Client: The target is a bacterial VapC family toxin of a type II toxin-antitoxin system: MEYLVDTNLLFDYYRGNQSAKNYFDMLKEGKVKFSISVITESEIWYGIKDDAELLYWLALIDQVECINVDSKIARKAGDIFKKYGHYMGKTKKNDYRFMGDAFIAATAHVCDLKLLTANIKHFKQLESRDIIDCEAYSPDD

The starting nanobody, numbered sequentially along its chain, is: QVQLVESGGGLVQPGRSLRLSCAASGYIDGFGFVAWYRQAPGKQRELVASIIFGDILNYADSVKGRFTISRDNGKNTVYLQMNSLKPEDTAVYYCNVALYEYWGQGTQVTVSS

Backbone model:
Amino acid sequence: MEYLVDTNLLFDYYRGNQSAKNYFDMLKEGKVKFSISVITESEIWYGIKDDAELLYWLALIDQVECINVDSKIARKAGDIFKKYGHYMGKTKKNDYRFMGDAFIAATAHVCDLKLLTANIKHFKQLESRDIIDCEAYSPDD
Amino acid sequence: QVQLVESGGGLVQPGRSLRLSCAASGYIDGFGFVAWYRQAPGKQRELVASIIFGDILNYADSVKGRFTISRDNGKNTVYLQMNSLKPEDTAVYYCNVALYEYWGQGTQVTVSS
Repeated sequence: MEYLVDTNLLFDYYRGNQSAKNYFDMLKEGKVKFSISVITESEIWYGIKDDAELLYWLALIDQVECINVDSKIARKAGDIFKKYGHYMGKTKKNDYRFMGDAFIAATAHVCDLKLLTANIKHFKQLESRDIIDCEAYSPDD
Repeated sequence: QVQLVESGGGLVQPGRSLRLSCAASGYIDGFGFVAWYRQAPGKQRELVASIIFGDILNYADSVKGRFTISRDNGKNTVYLQMNSLKPEDTAVYYCNVALYEYWGQGTQVTVSS
């Protein structure tokens, strides 16, 4: 199984969340593969506060595939956000948080990856329309 | 809900060794970040050594080649082996799990000068 993982799974892993640990154990055993979008990488860098946190994220990024946004993904993200942005919480045209979700969904769609997220609500309508495939994990243990 | 208790500190002469232990009362096997920090009087707490993903080891430049971080998951314990101790290593040493979330109370290491 090849997953596109979100920021929350990565944070939950270092916090010792058991559901996140189970997925990372499968990664270490070679049973699954993880990818992240460069959009997710951007969100991580925005939140880094010190060198210890930087070391953790650099080590984590070495364990996963980072997927750039090419023109194919960018065009799909635009289409998704135009048609479905309101399901992702869009209330204003330039809300960056919700455009980021459109890029995540577009990456999952274009790369045929299963989105692994604790925040299934934002992606539920896309899954019901066969745009993406999603899997939820428990974020709080 | 992880509680951490450091031990093994003390007063030692320069050039000697100490082994610090951090006993955990909760499950630590699955944490993506396990570390030792230290804080000298009047200074900021600094990272000394870390284990990332259970097997990626990092050390501060000032301790490379002298200190070794390890863990024993069967004993739920993290260790810091400190060799060739210098007066500059004098500090309170803290065990940390999950970056900022779980800390021990600290153990004093004093290298006689």

Consultant: All structures and effects on binding here are estimates from modelling, and none has been tested by experiment.

Client: Is this binder improved by I52→W?

Consultant: It appears not; predicted binding worsens. The edit replaces a branched aliphatic side chain in CDR2 with a much larger aromatic one. Neither the starting design, which remains the baseline, nor this variant settles into a reliable pose on the target, so I cannot trace the decline to a contact.

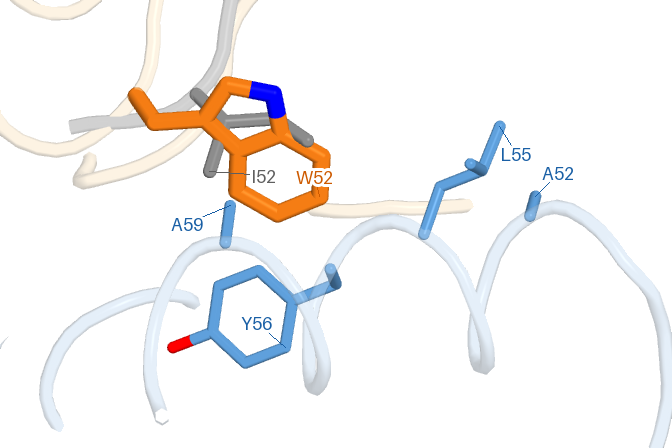
I52→W near target A52, L55, Y56 and A59, with the old side chain gray, the new one orange and target residues blue. Here and below, any dashes link polar atoms that lie close in one sampled model; only those that persist from model to model count as bonds in the text.

Client: I'm tempted to drop G32→T from the panel. Would that mean missing a better binder?

Consultant: No, drop it; binding is expected to decline. Threonine adds a branched, polar side chain to CDR1 and restricts a backbone that glycine left flexible. The binder's placement stays uncertain, so it is unclear whether either property is responsible.

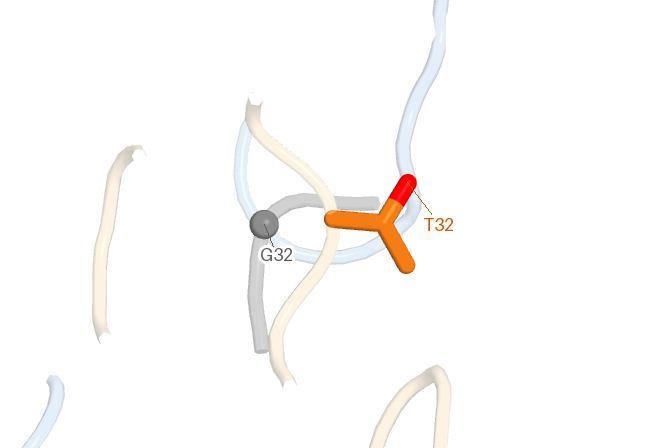
G32→T, with the old binder laid onto the new pose and no target residue near enough to draw.

Client: State how F31→R alters the interaction between the binder and the target.

Consultant: The predicted interaction is diminished. An aromatic ring in CDR1 gives way to a flexible, positively charged side chain. Losing a hydrophobic surface could be the cost, but without a dependable pose that is a guess.

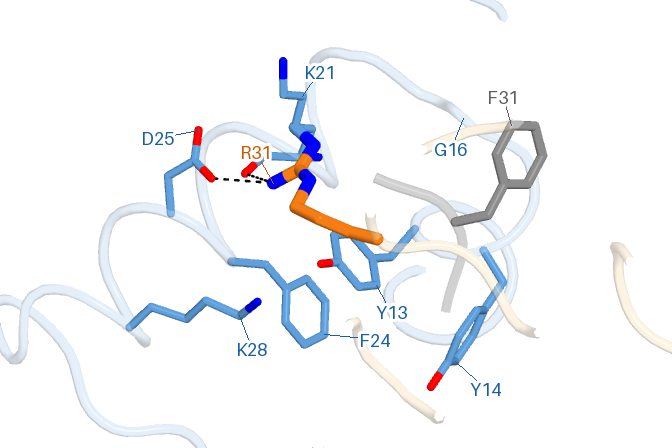
F31→R with nearby target residues, including Y13, Y14, G16, K21 and D25.

Client: Does D29→R + Y100→N weaken the interaction?

Consultant: Yes, the model has it weakening. One edit reverses a charge in CDR1, and the other trades a CDR3 ring for a small amide. The pose is still unresolved, and either edit or both could be at fault.

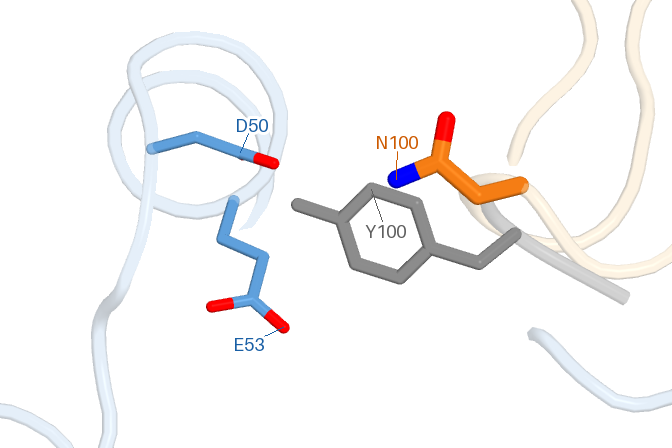
Y100→N beside target D50 and E53.

Client: Does Y100→F + E101→I make this a better or a worse binder?

Consultant: A worse binder, by prediction. Removing a hydroxyl and a negative charge makes CDR3 more hydrophobic, but yields no convincing pose. There are no trustworthy contacts to explain the loss or divide it between the edits.

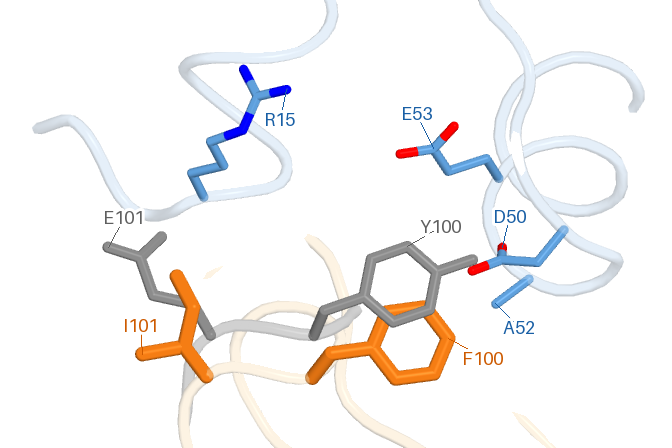
Y100→F + E101→I near target R15, D50, A52 and E53.

Client: Rate L99→W as positive, negative, or null for affinity.

Consultant: Null, most likely, in the predictions. The larger ring in CDR3 neither helps nor hurts appreciably, and how the binder sits remains uncertain. The starting design is still the baseline.

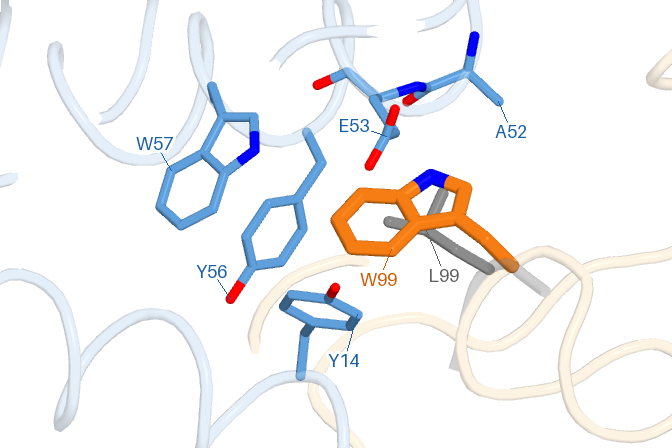
L99→W among target Y14, A52, E53, Y56 and W57.

Client: Is this binder improved by F53→L?

Consultant: It appears so; predicted binding improves, and a well-defined pose emerges. In CDR2, L53 nestles against target Y13, Y56, A59 and L60, while its backbone forms a hydrogen bond with target K28. Leucine keeps the position hydrophobic, and I infer that its smaller, more adaptable shape suits this patch better than a flat ring. This variant becomes the baseline.

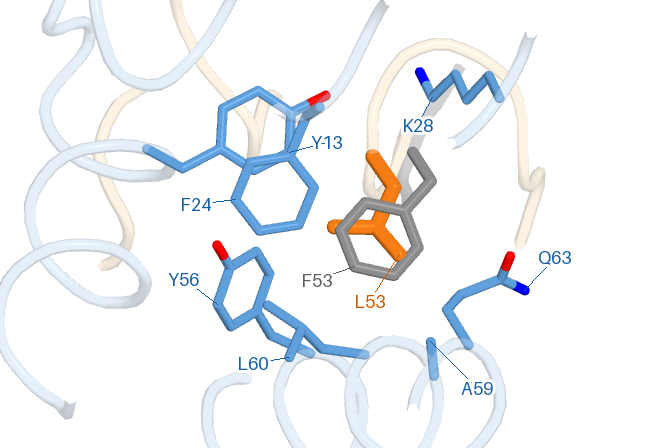
F53→L with surrounding target residues, including Y13, K28, Y56, A59 and L60.

Client: Would dropping F31→T + Y100→H from the panel mean missing a better binder?

Consultant: No, it is predicted to bind about the same. Binder F31 rests against target R15 and G16, whereas threonine only grazes G16. Binder Y100 lies against target K49; histidine instead makes a hydrogen bond to D50 and contacts E53. Elsewhere, binder D29 loses its salt bridge to target K21. The gains and losses may cancel, though the paired edits cannot be judged separately. Neither is carried forward.

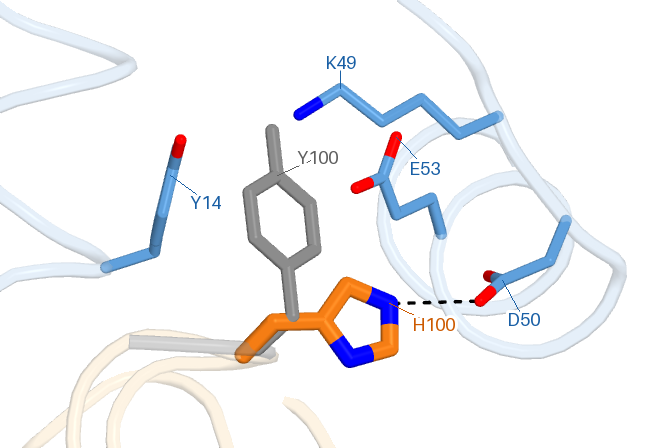
Y100→H near target Y14, K49, D50 and E53.

Client: State how A98→G alters the interaction.

Consultant: The modelled interaction is enhanced. Alanine at this CDR3 position presses on target Y14, while glycine just brushes Y14 and R15. Since less contact gives a better result, the methyl group may have crowded Y14, or glycine may let the loop bend more comfortably. The baseline now carries F53→L + A98→G.

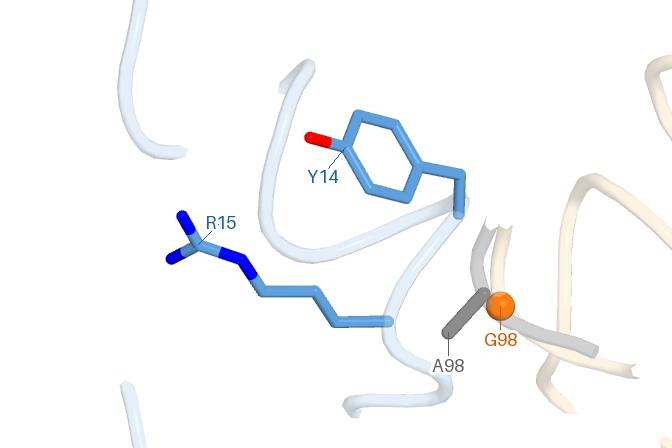
A98→G beside target Y14 and R15.

Client: Does G30→I + G32→P weaken the interaction?

Consultant: No, it is predicted to tighten greatly. Binder G30 only skims target Y13, G16, N17 and K21, but isoleucine makes firm contact with G16, N17, Q18 and K21. Binder G32 has a backbone-to-backbone hydrogen bond with target Y13. Proline, which cannot donate such a bond, instead sits against the tyrosines Y13, Y14 and Y56.

Some contacts go: binder F33 and L99 leave target A52, and binder L53 leaves Y56. Replacing two glycines plausibly stiffens CDR1 while burying more surface, and proline rings pair well with aromatic faces. The gain belongs to the edits together, and both join the baseline.

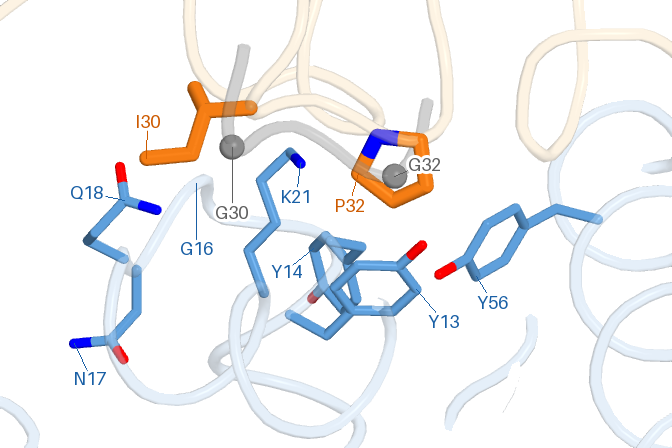
G30→I + G32→P against target Y13, Y14, G16, N17, Q18, K21 and Y56.

Client: Assess whether P32→F makes this a better or a worse binder.

Consultant: A far worse binder, according to the model. Proline fits against target Y13, Y14 and Y56, but with phenylalanine the binder no longer has a reliable pose. Threonine also fared poorly here in the starting design, so I suspect the site needs a compact residue and a particular backbone shape. Hydrophobicity alone does not seem enough.

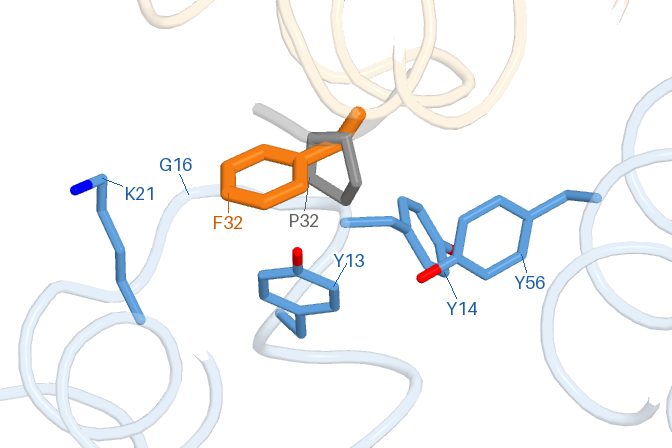
P32→F near target Y13, Y14, G16, K21 and Y56.

Client: Rate F31→A as positive, negative, or null for affinity.

Consultant: Strongly negative, most likely, for predicted affinity. The ring covers target R15 and G16, while alanine keeps no consistent contact. Binder Y27 picks up G16 and a hydrogen bond to the R15 backbone, but binder I30 loses target N17, and the exchange does not appear to compensate. The ring probably helps seat this version of CDR1. It may not be essential in every setting, since threonine was tolerated alongside Y100→H when the loop still had its glycines.

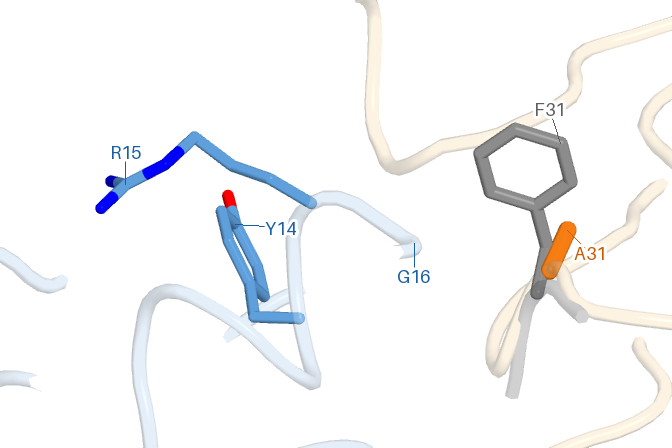
F31→A beside target Y14, R15 and G16.

Client: Is this binder improved by G98→L?

Consultant: It appears not; predicted binding worsens sharply. Leucine leans on target Y14, which glycine hardly reaches. New contacts appear from binder D29 to target K21, binder F31 to target K28, and binder I52 to target A59. However, binder I30 comes away from target G16, N17 and Q18. This suggests that bulk at 98 shifts the binder and unseats CDR1, which agrees with glycine's advantage over alanine.

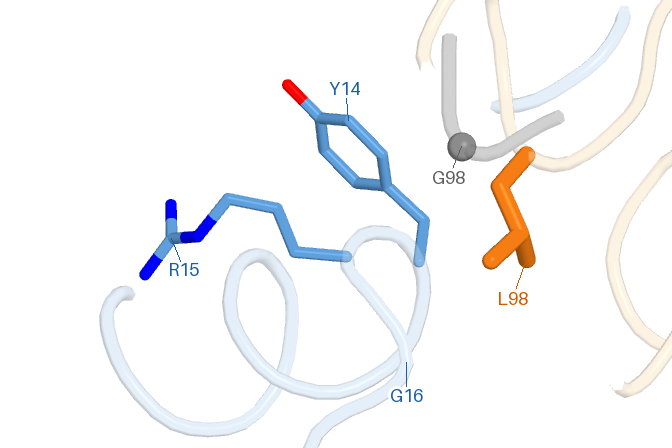
G98→L near target Y14, R15 and G16.

Client: I'm inclined to leave out L99→V. Would I miss a better binder?

Consultant: No, leave it out; computed binding declines. Binder L99 spans target Y14, E53 and Y56, and the shorter valine keeps only Y14 and E53. Binder L53 regains Y56, but I30 loses target N17, and binder E101 loses its salt bridge to target R15. Position 99 seems to need more reach than valine offers.

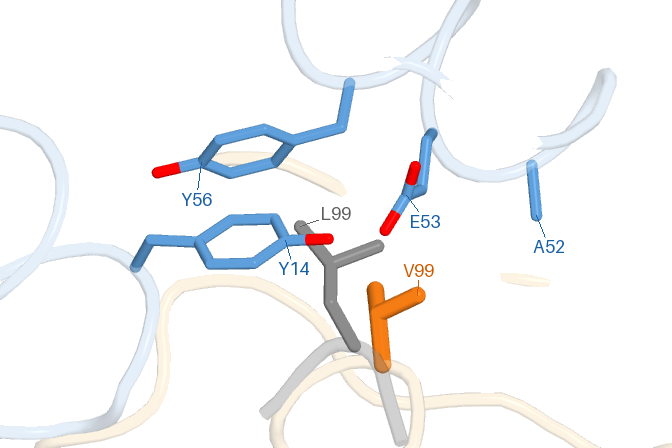
L99→V among target Y14, A52, E53 and Y56.

Client: State how N58→I alters the interaction.

Consultant: The interaction is diminished in the prediction. Asparagine and isoleucine at this CDR2 position both make only glancing contact with target L55, and binder L53 gains Y56. The contacts do not explain the decline, though the added hydrophobic group finds little to bury itself against.

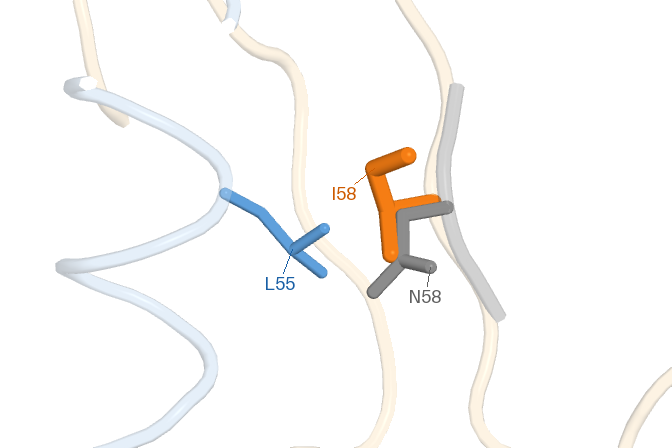
N58→I beside target L55.

Client: Does L99→F weaken the interaction?

Consultant: No, the predicted interaction is essentially unaffected. Phenylalanine keeps leucine's contacts with target Y14, E53 and Y56 and adds A52. Binder F33 moves from target Y56 to A52, and binder L53 gains Y56, while I30 loses target N17 and E101 stops packing against target R15. It looks like an even trade. Tryptophan was also neutral in the starting design, so extra size seems tolerated here without being rewarded. The baseline keeps leucine.

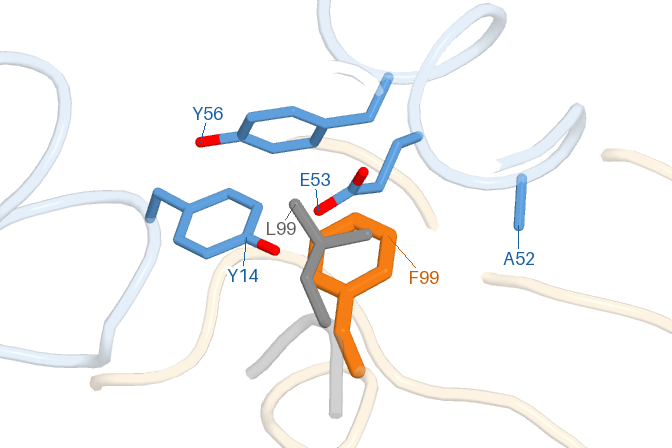
L99→F among target Y14, A52, E53 and Y56.

Client: Which design is best overall, and what does this target want from a binder?

Consultant: The best carries G30→I + G32→P + F53→L + A98→G. It has a confidently modelled interface and is predicted to bind far better than the start. Its sequence is: QVQLVESGGGLVQPGRSLRLSCAASGYIDIFPFVAWYRQAPGKQRELVASIILGDILNYADSVKGRFTISRDNGKNTVYLQMNSLKPEDTAVYYCNVGLYEYWGQGTQVTVSS

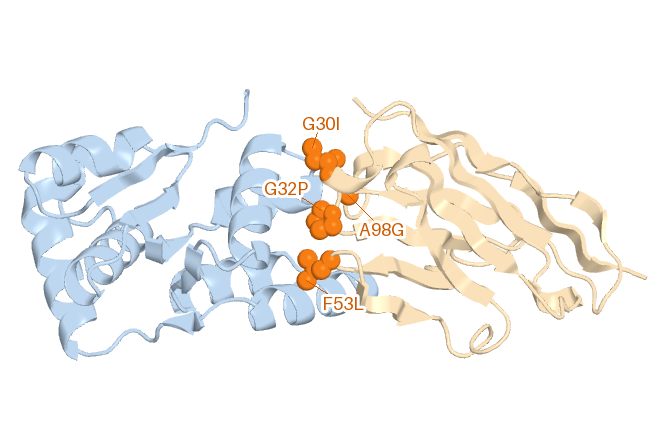
The whole final complex, with the target pale blue, the binder pale orange and side chains that differ from the start as orange spheres.

The predictions favor a close hydrophobic fit around the target's tyrosines Y13, Y14 and Y56. In CDR1, they favor compact P32 against all three, paired with aliphatic I30 along target G16, N17, Q18 and K21. The F31 ring covers target R15 and G16, and binder F33 adds contact with Y56. In CDR2, they favor leucine at 53 against target A59 and L60, with binder I52 on target L55 and Y56. Framework L47 meets target A52.

In CDR3, they favor glycine at 98 and a hydrophobic side chain at least as long as leucine at 99. Polar contacts complete the interface: binder Y100 hydrogen-bonds to target D50, and binder E101 forms a salt bridge with target R15, though neither position was varied alone.

The predictions disfavor bulk at 98, phenylalanine or threonine at 32, alanine or arginine at 31, valine at 99 and isoleucine at 58. In the starting design, large rings at 52 and 53 also fared worse than aliphatic side chains.